# A nanobody against a DUF4351 domain-containing protein

The starting design is a nanobody whose three binding loops, CDR1 to CDR3, rest on a largely helical surface of its target, a DUF4351 domain-containing protein from Cyanophyceae.

Target sequence: MEFATSRQQRGHEEGMQQALEKKIDFLSKFSRIVGFQQGLETGLEKGFHQGLQEGLQKSKQEDIIRILEVRFETISLELRELVGNIDELEVLEILLVQAVKTPSKEKFASVANGIT

Starting binder: QVQLVESGGGLVRTGGSLRLSCAASGSIHDFLSAKWYRQAPGLQREWIATILGSRYIKYASSVEGRFTGSRENEETVYLYLNNLEPEDTAVYYCEVFGAYDYESYWGQGTQVTVSS

Here is the predicted structure of the unmutated complex.
């Protein structure tokens, strides 16, 4: 029998979780809009598309690190390198959410290693 | 308490098709990723597909275009094997990474045998 956990913990935790998720949604939307508009406004060749992709990869890596630093104050060099070595945008998208959701930086590292 | 069960393997002729399934039970009611691997006799285990979240799927070049992954729901993924060749003979395994417990789980494997 599956445990029905979400209803028993809905009160205070839902409010805090929703606030955090709104912050992540805002940061994600803002970063995506800025990068997309800059790319479109240039109207230029495949070389700019490659640069935009690399810029988005670095931007998401830096956003993940910043979220972890806000939540956990300091993060190890090893964790910085782990995030910095992930360049697949789909993985970084999941990790951006998990940087907010995981209860510790050690659990975040477990997610990063488990899904790559 | 937590179990992954692969199924759908069997004997099929060259050019045939099979559908493999991987079903989770217990505390895995959702996962961040599911991966398919295979291991032929005497060879190292080979990664063949990754399903990230609900929508993104990537494939090893050796199977791209012939194999299709899909996610049925929070607990089940499929791998459709098409245009099978004798070289696809292997034990197929799935690995999932749980969204809530942050742990990796493996099934016991399902045998696929492709005859000429």
């Amino acid at each position: 029998m599956e445990f029905a956990t979400s209803r028993q913990q809905r009160g205070h935790e839902e409010g805090m979780q929703q606030a955090l998720e709104k912050k992540i949604d805002f940061l994600s939307k803002f970063s995506r809009i800025v990068g997309f508009q800059q790319g479109l406004e240039t109207g230029l060749e495949k070389g700019f598309h490659q640069g935009l992709q690399e810029g988005l990869q670095k931007s998401k890596q830096e956003d993940i690190i910043r979220i972890l630093e806000v939540r956990f104050e300091t993060i190890s060099l090893e964790l910085r390198e782990l995030v910095g070595n992930i360049d697949e945008l789909e993985v970084l998208e999941i990790l951006l959410v998990q940087a907010v959701k995981t209860p510790s930086k050690e659990k975040f590292a477990s997610v990063a290693n488990g899904i790559t | 308490q937590v179990q992954l069960v692969e199924s759908g393997g069997g004997l099929v002729r060259t050019g045939g098709s099979l559908r493999l399934s991987c079903a989770a039970s217990g505390s895995i009611h959702d996962f961040l990723s599911a991966k398919w691997y295979r291991q032929a006799p005497g060879l190292q285990r080979e990664w063949i597909a990754t399903i990230l979240g609900s929508r993104y799927i990537k494939y090893a070049s050796s199977v791209e275009g012939r194999f299709t992954g899909s996610r049925e729901n929070e607990e089940t993924v499929y791998l459709y094997l098409n245009n099978l060749e004798p070289e696809d003979t292997a034990v197929y395994y799935c690995e999932v990474f749980g969204a809530y417990d942050y742990e990796s789980y493996w099934g016991q494997g399902t045998q696929v045998t492709v005859s000429s």

Numbering runs sequentially along each chain, without an antibody scheme. All structures and outcomes here are computed predictions about the interface, not measurements.

In CDR1, binder L32 lies against target Q98, V111 and I115. Binder S33 and K35 also touch I115, and K35 hydrogen-bonds to the target backbone at G114 and T116. In CDR2, L52 meets target I94, Y56 rests on target E90 and hydrogen-bonds to E88, and K58 forms a salt bridge with that same E88. In CDR3, F97 covers target S110, V111, G114 and I115, while Y102 sits against target T102, P103, K107 and V111.

Each round mutates the parent sequence, meaning the best design so far, and is judged against it.

## CDR2 beside the target's glutamates

Problem 1. Could Y56F cost the binder some of its grip on the target?

Solution. No, the predicted grip stays about as before, and the mutation is not kept. Removing the hydroxyl ends the hydrogen bond to target E88, but the ring still rests on E90. That bond seems to contribute little overall.

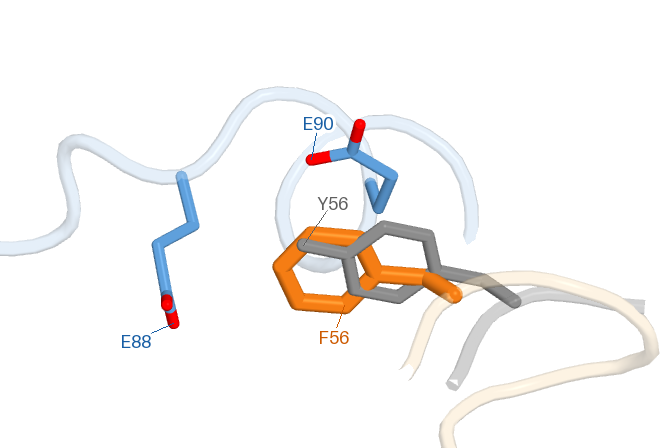
Binder Y56F beside target E88 and E90, with the old side chain gray, the new one orange and target residues blue. Each close-up shows one of several predicted models, with close polar atoms joined by dashes; the description keeps to bonds found in a majority of the models.

## CDR3 and the surface around target V111

Problem 2. How is binding affected by A99L?

Solution. Negatively, the prediction says, so the parent sequence stands. Binder A99 has no stable contact with the target, and the leucine variant cannot be placed reliably, which leaves the loss unexplained.

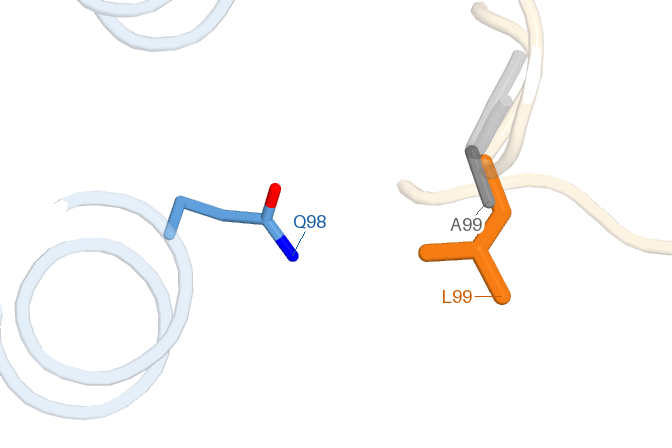
Binder A99L near target Q98.

Problem 3. Does the F97Y variant gain or lose affinity compared with the parent sequence?

Solution. It loses predicted affinity and is set aside. Phenylalanine spans target S110, V111, G114 and I115, whereas tyrosine retains only V111. In this version of the loop, the added hydroxyl may keep the ring from settling against the helix.

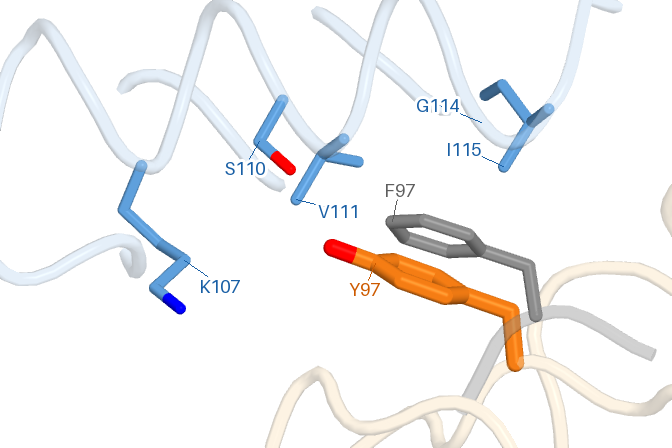
Binder F97Y with target S110, V111, G114 and I115.

Problem 4. Can the Y102P variant out-bind the parent sequence?

Solution. No, it is predicted to fall far short. The tyrosine lies across target T102, P103, K107 and V111, and with proline no dependable binding position emerges. Proline removes the broad aromatic surface and restricts the backbone, and either effect could matter.

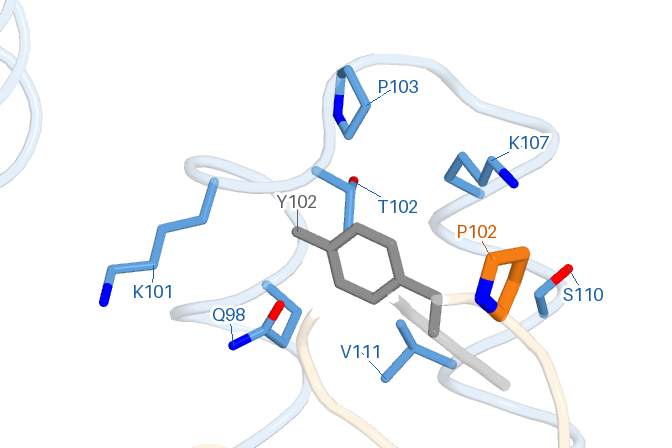
Binder Y102P, overlaid on the parent's pose, with target T102, P103, K107 and V111.

Problem 5. Does G98V/A99L weaken or strengthen the binder's association with the target?

Solution. It strengthens the modelled association, and this variant becomes the parent sequence. Binder L99 reaches target V111, a hydrophobic contact that alanine lacks, while binder V98, like the glycine it replaces, makes no lasting contact. Elsewhere, binder S33 and K35 gain hydrogen bonds to the target backbone at G114 and N113 respectively, L52 picks up target V91, and L32 leaves target Q98.

Since A99L alone is unfavorable, valine may restrain the loop so that leucine fits. G98V is not tried alone, so the gain belongs to the pair.

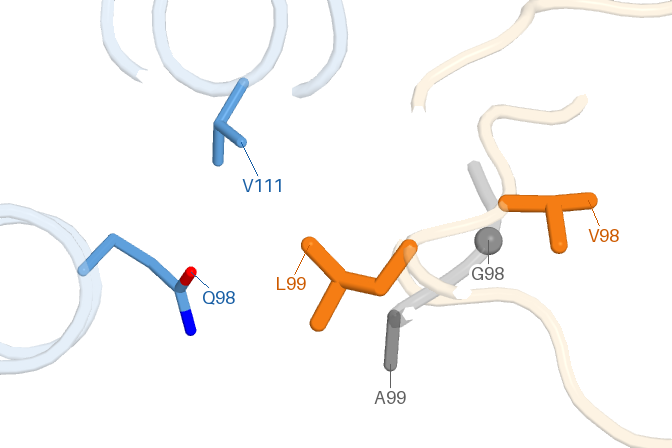
Binder G98V/A99L with target Q98 and V111.

## CDR2 and CDR3 across the helical face

Problem 6. Could K58R/Y102W loosen the binder's hold on the target?

Solution. Yes, the computed hold loosens greatly. In the parent sequence, K58 pairs with target E88 and Y102 fits beside target P103 and K107, but the variant has no trustworthy placement. Both mutations preserve chemical class while adding bulk, so fit may be the trouble, though neither can be singled out.

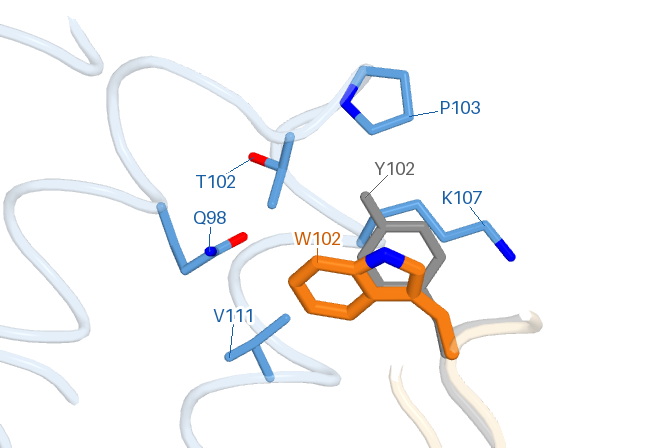
Binder Y102W, overlaid on the parent's pose, with target T102, P103, K107 and V111.

Problem 7. What does Y56K/L99Q do to binding?

Solution. It reduces predicted binding. Binder K56 touches target E90 but gives up the tyrosine's contact with E88, forming no salt bridge despite its charge. Binder Q99 exchanges packing against target V111 for a hydrogen bond to target Q98. Binder L32 also shifts from target I115 to Q98 and V111, and the bonds to the target backbone at N113 and G114 disappear. Lost nonpolar contact at either mutated position could be responsible.

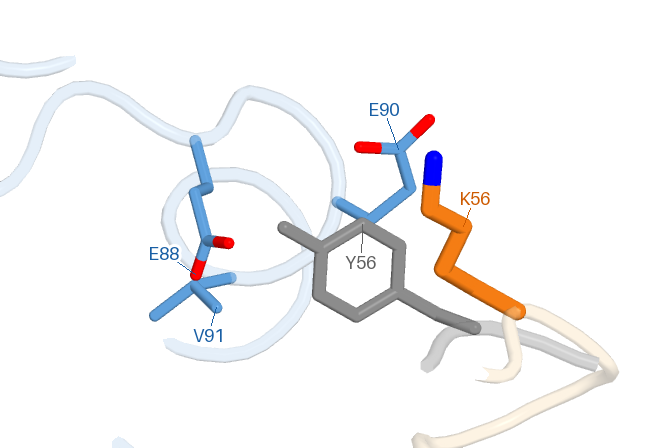
Binder Y56K with target E88, E90 and V91.

Problem 8. Relative to the parent sequence, does Y56N/F97S gain or lose affinity?

Solution. It loses a great deal of predicted affinity. Small polar side chains replace the ring against target E88 and E90 and the ring against target S110, V111 and G114, and the binder's position becomes uncertain. They probably cover too little surface, although this round cannot divide the loss between them.

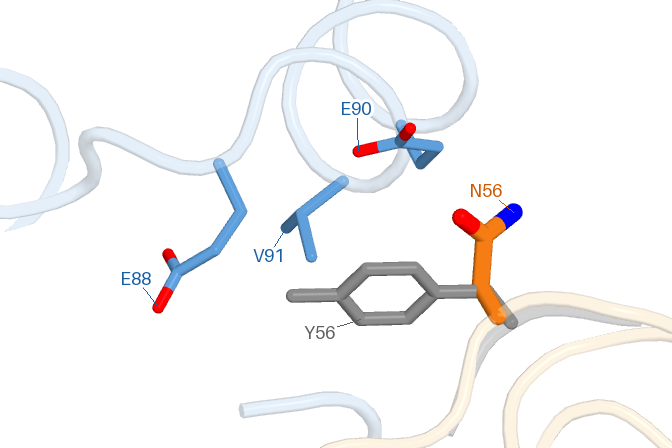
Binder Y56N, overlaid on the parent's pose, with target E88, E90 and V91.

## CDR3 against the target's C-terminal helix

Problem 9. Can the F97I variant bind more tightly than the parent sequence?

Solution. No, its modelled binding is far weaker. Phenylalanine lies over target S110, V111 and G114, while the isoleucine variant finds no convincing arrangement. Hydrophobicity alone appears insufficient. Glycine leaves a helix's backbone exposed, and a flat ring may cover that shallow spot better than a branched chain.

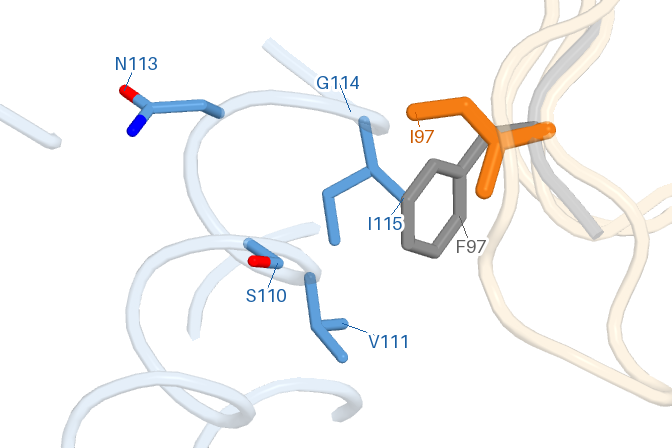
Binder F97I, overlaid on the parent's pose, with target S110, V111 and G114.

Problem 10. Does F97Y/D101S weaken or strengthen the association?

Solution. It does neither appreciably in the prediction, so the parent sequence stays. Binder Y97 keeps the contacts with target S110, V111 and G114 and adds hydrogen bonds to S110 and the V111 backbone. Binder position 101 has no consistent contact before or after. A backbone hydrogen bond appears between binder Y102 and target S110, while binder K58 loses packing against target E88.

Tyrosine is thus tolerated here, unlike in round 3, perhaps because of D101S, the inherited G98V/A99L, or both. The extra hydrogen bonds bring no net advantage.

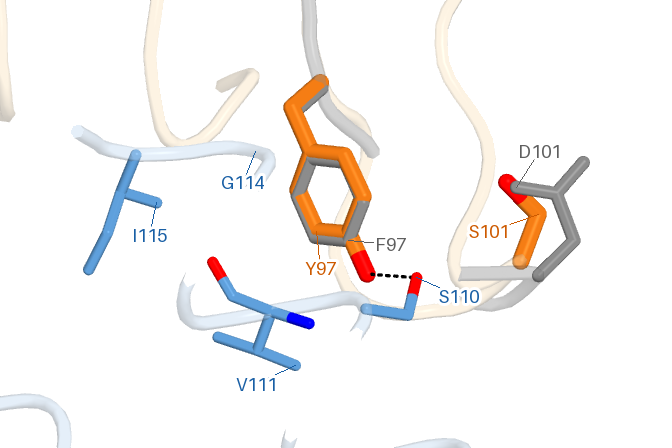
Binder F97Y/D101S with target S110, V111, G114 and I115.

## CDR2 and the surface around target E88 and V91

Problem 11. Could L52Y cost the binder some grip?

Solution. No, the expected grip is about the same, and leucine stays. Both side chains contact target V91, I94 and I115, and tyrosine adds a hydrogen bond to the I115 backbone. Binder L32 gains target Q98, and F97 gains target I115. However, the bonds to the target backbone at N113 and G114 are lost, as is binder Y56's packing against target E88. These changes plausibly cancel.

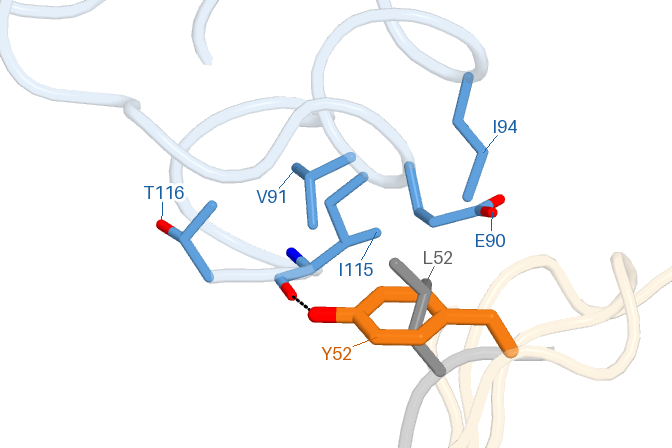
Binder L52Y with target V91, I94 and I115.

Problem 12. How is binding affected by Y56F in the current parent sequence?

Solution. Positively, by prediction, and the mutation is carried forward. Both rings lie against target E88 and E90, so the contacts do not explain the gain. Unlike in round 1, the tyrosine has no hydrogen bond to E88 here, and shedding a hydroxyl with no partner on the target may help.

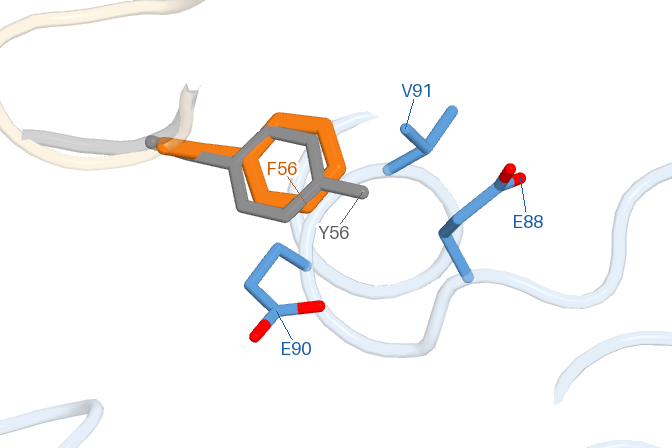
Binder Y56F with target E88, E90 and V91, the earlier binder overlaid on the new pose.

Problem 13. Does the R55L variant gain or lose affinity?

Solution. Neither; predicted affinity is roughly conserved, and arginine stays. Binder position 55 makes no persistent target contact with either side chain, which probably explains why removing its charge matters little.

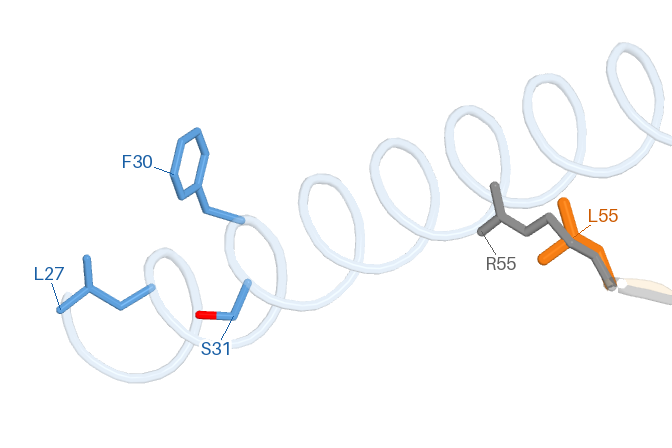
Binder R55L with target L27, F30 and S31.

Problem 14. Can the R55Y variant out-bind the parent sequence?

Solution. No, the two roughly tie in the prediction, and the parent sequence is retained. The aromatic ring, like arginine and leucine, finds no regular partner on the target, suggesting that this position lies outside the working interface.

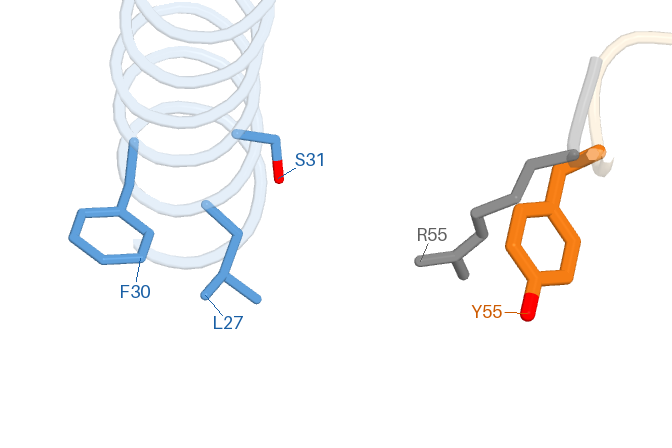
Binder R55Y with target L27, F30 and S31.

Problem 15. Does T50R weaken or strengthen the association?

Solution. It strengthens the computed association and joins the parent sequence. Threonine only grazes target I115 and T116, whereas arginine forms a salt bridge with target E88 and a hydrogen bond to the I115 backbone. Its length and positively charged tip appear to reach partners that threonine cannot.

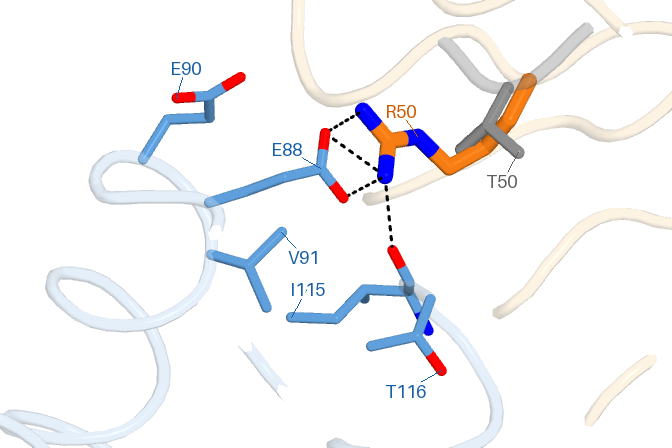
Binder T50R with target E88, I115 and T116.

## The aromatic residues of CDR3

Problem 16. Could F97I/Y102W cost the binder some of its grip?

Solution. Yes, the predicted grip loosens sharply, and the variant is dropped. The parent's rings cover neighboring patches that share target V111, and with both replaced the binder cannot be positioned with confidence. F97I is very damaging alone in round 9 and could account for this, so the effect of Y102W remains unresolved.

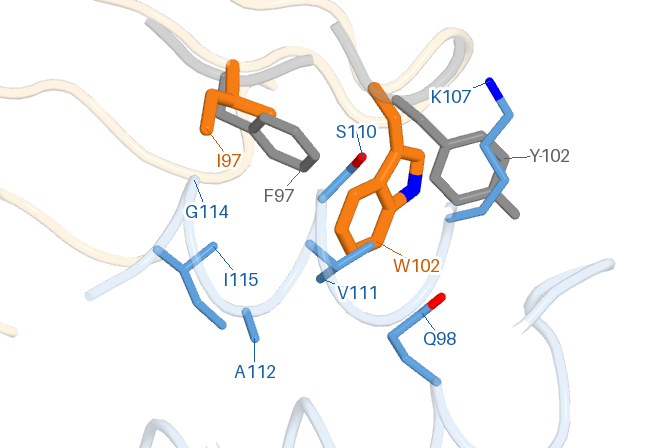
Binder F97I/Y102W, overlaid on the parent's pose, with target K107, S110, V111 and G114.

## The whole interface

The best design carries T50R/Y56F/G98V/A99L. Its predicted binding is far better than the starting design's, and its interface is modelled with moderate confidence.

Final binder: QVQLVESGGGLVRTGGSLRLSCAASGSIHDFLSAKWYRQAPGLQREWIARILGSRFIKYASSVEGRFTGSRENEETVYLYLNNLEPEDTAVYYCEVFVLYDYESYWGQGTQVTVSS

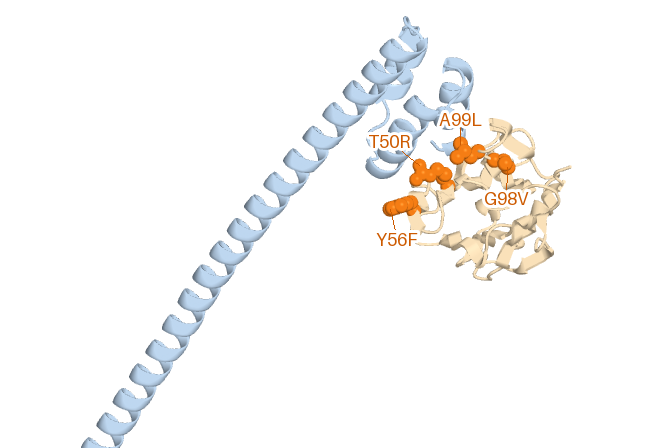
The final complex, with the target pale blue, the binder pale orange and the side chains changed by T50R/Y56F/G98V/A99L as orange spheres.

The predictions favor a binder that covers the surface around target V111 with aromatic and nonpolar side chains. That means a flat ring at binder 97, tyrosine at 102, and leucine at 99 accompanied by valine at 98. Phenylalanine is the dependable choice at 97, with tyrosine tolerated in only one of the settings tried.

Near target E88, they favor positive charges at binder R50 and K58, with F56 against target E90. Binder L52 covers target V91, I94 and I115, and tyrosine serves about equally there. CDR1 rests on target I115 and hydrogen-bonds to the nearby backbone, while binder position 55 appears indifferent to the replacements tried.

They argue against isoleucine at binder 97, proline at 102, and A99L without G98V. The pairs K58R/Y102W, Y56K/L99Q and Y56N/F97S are also disfavored, though their individual mutations are not tested alone.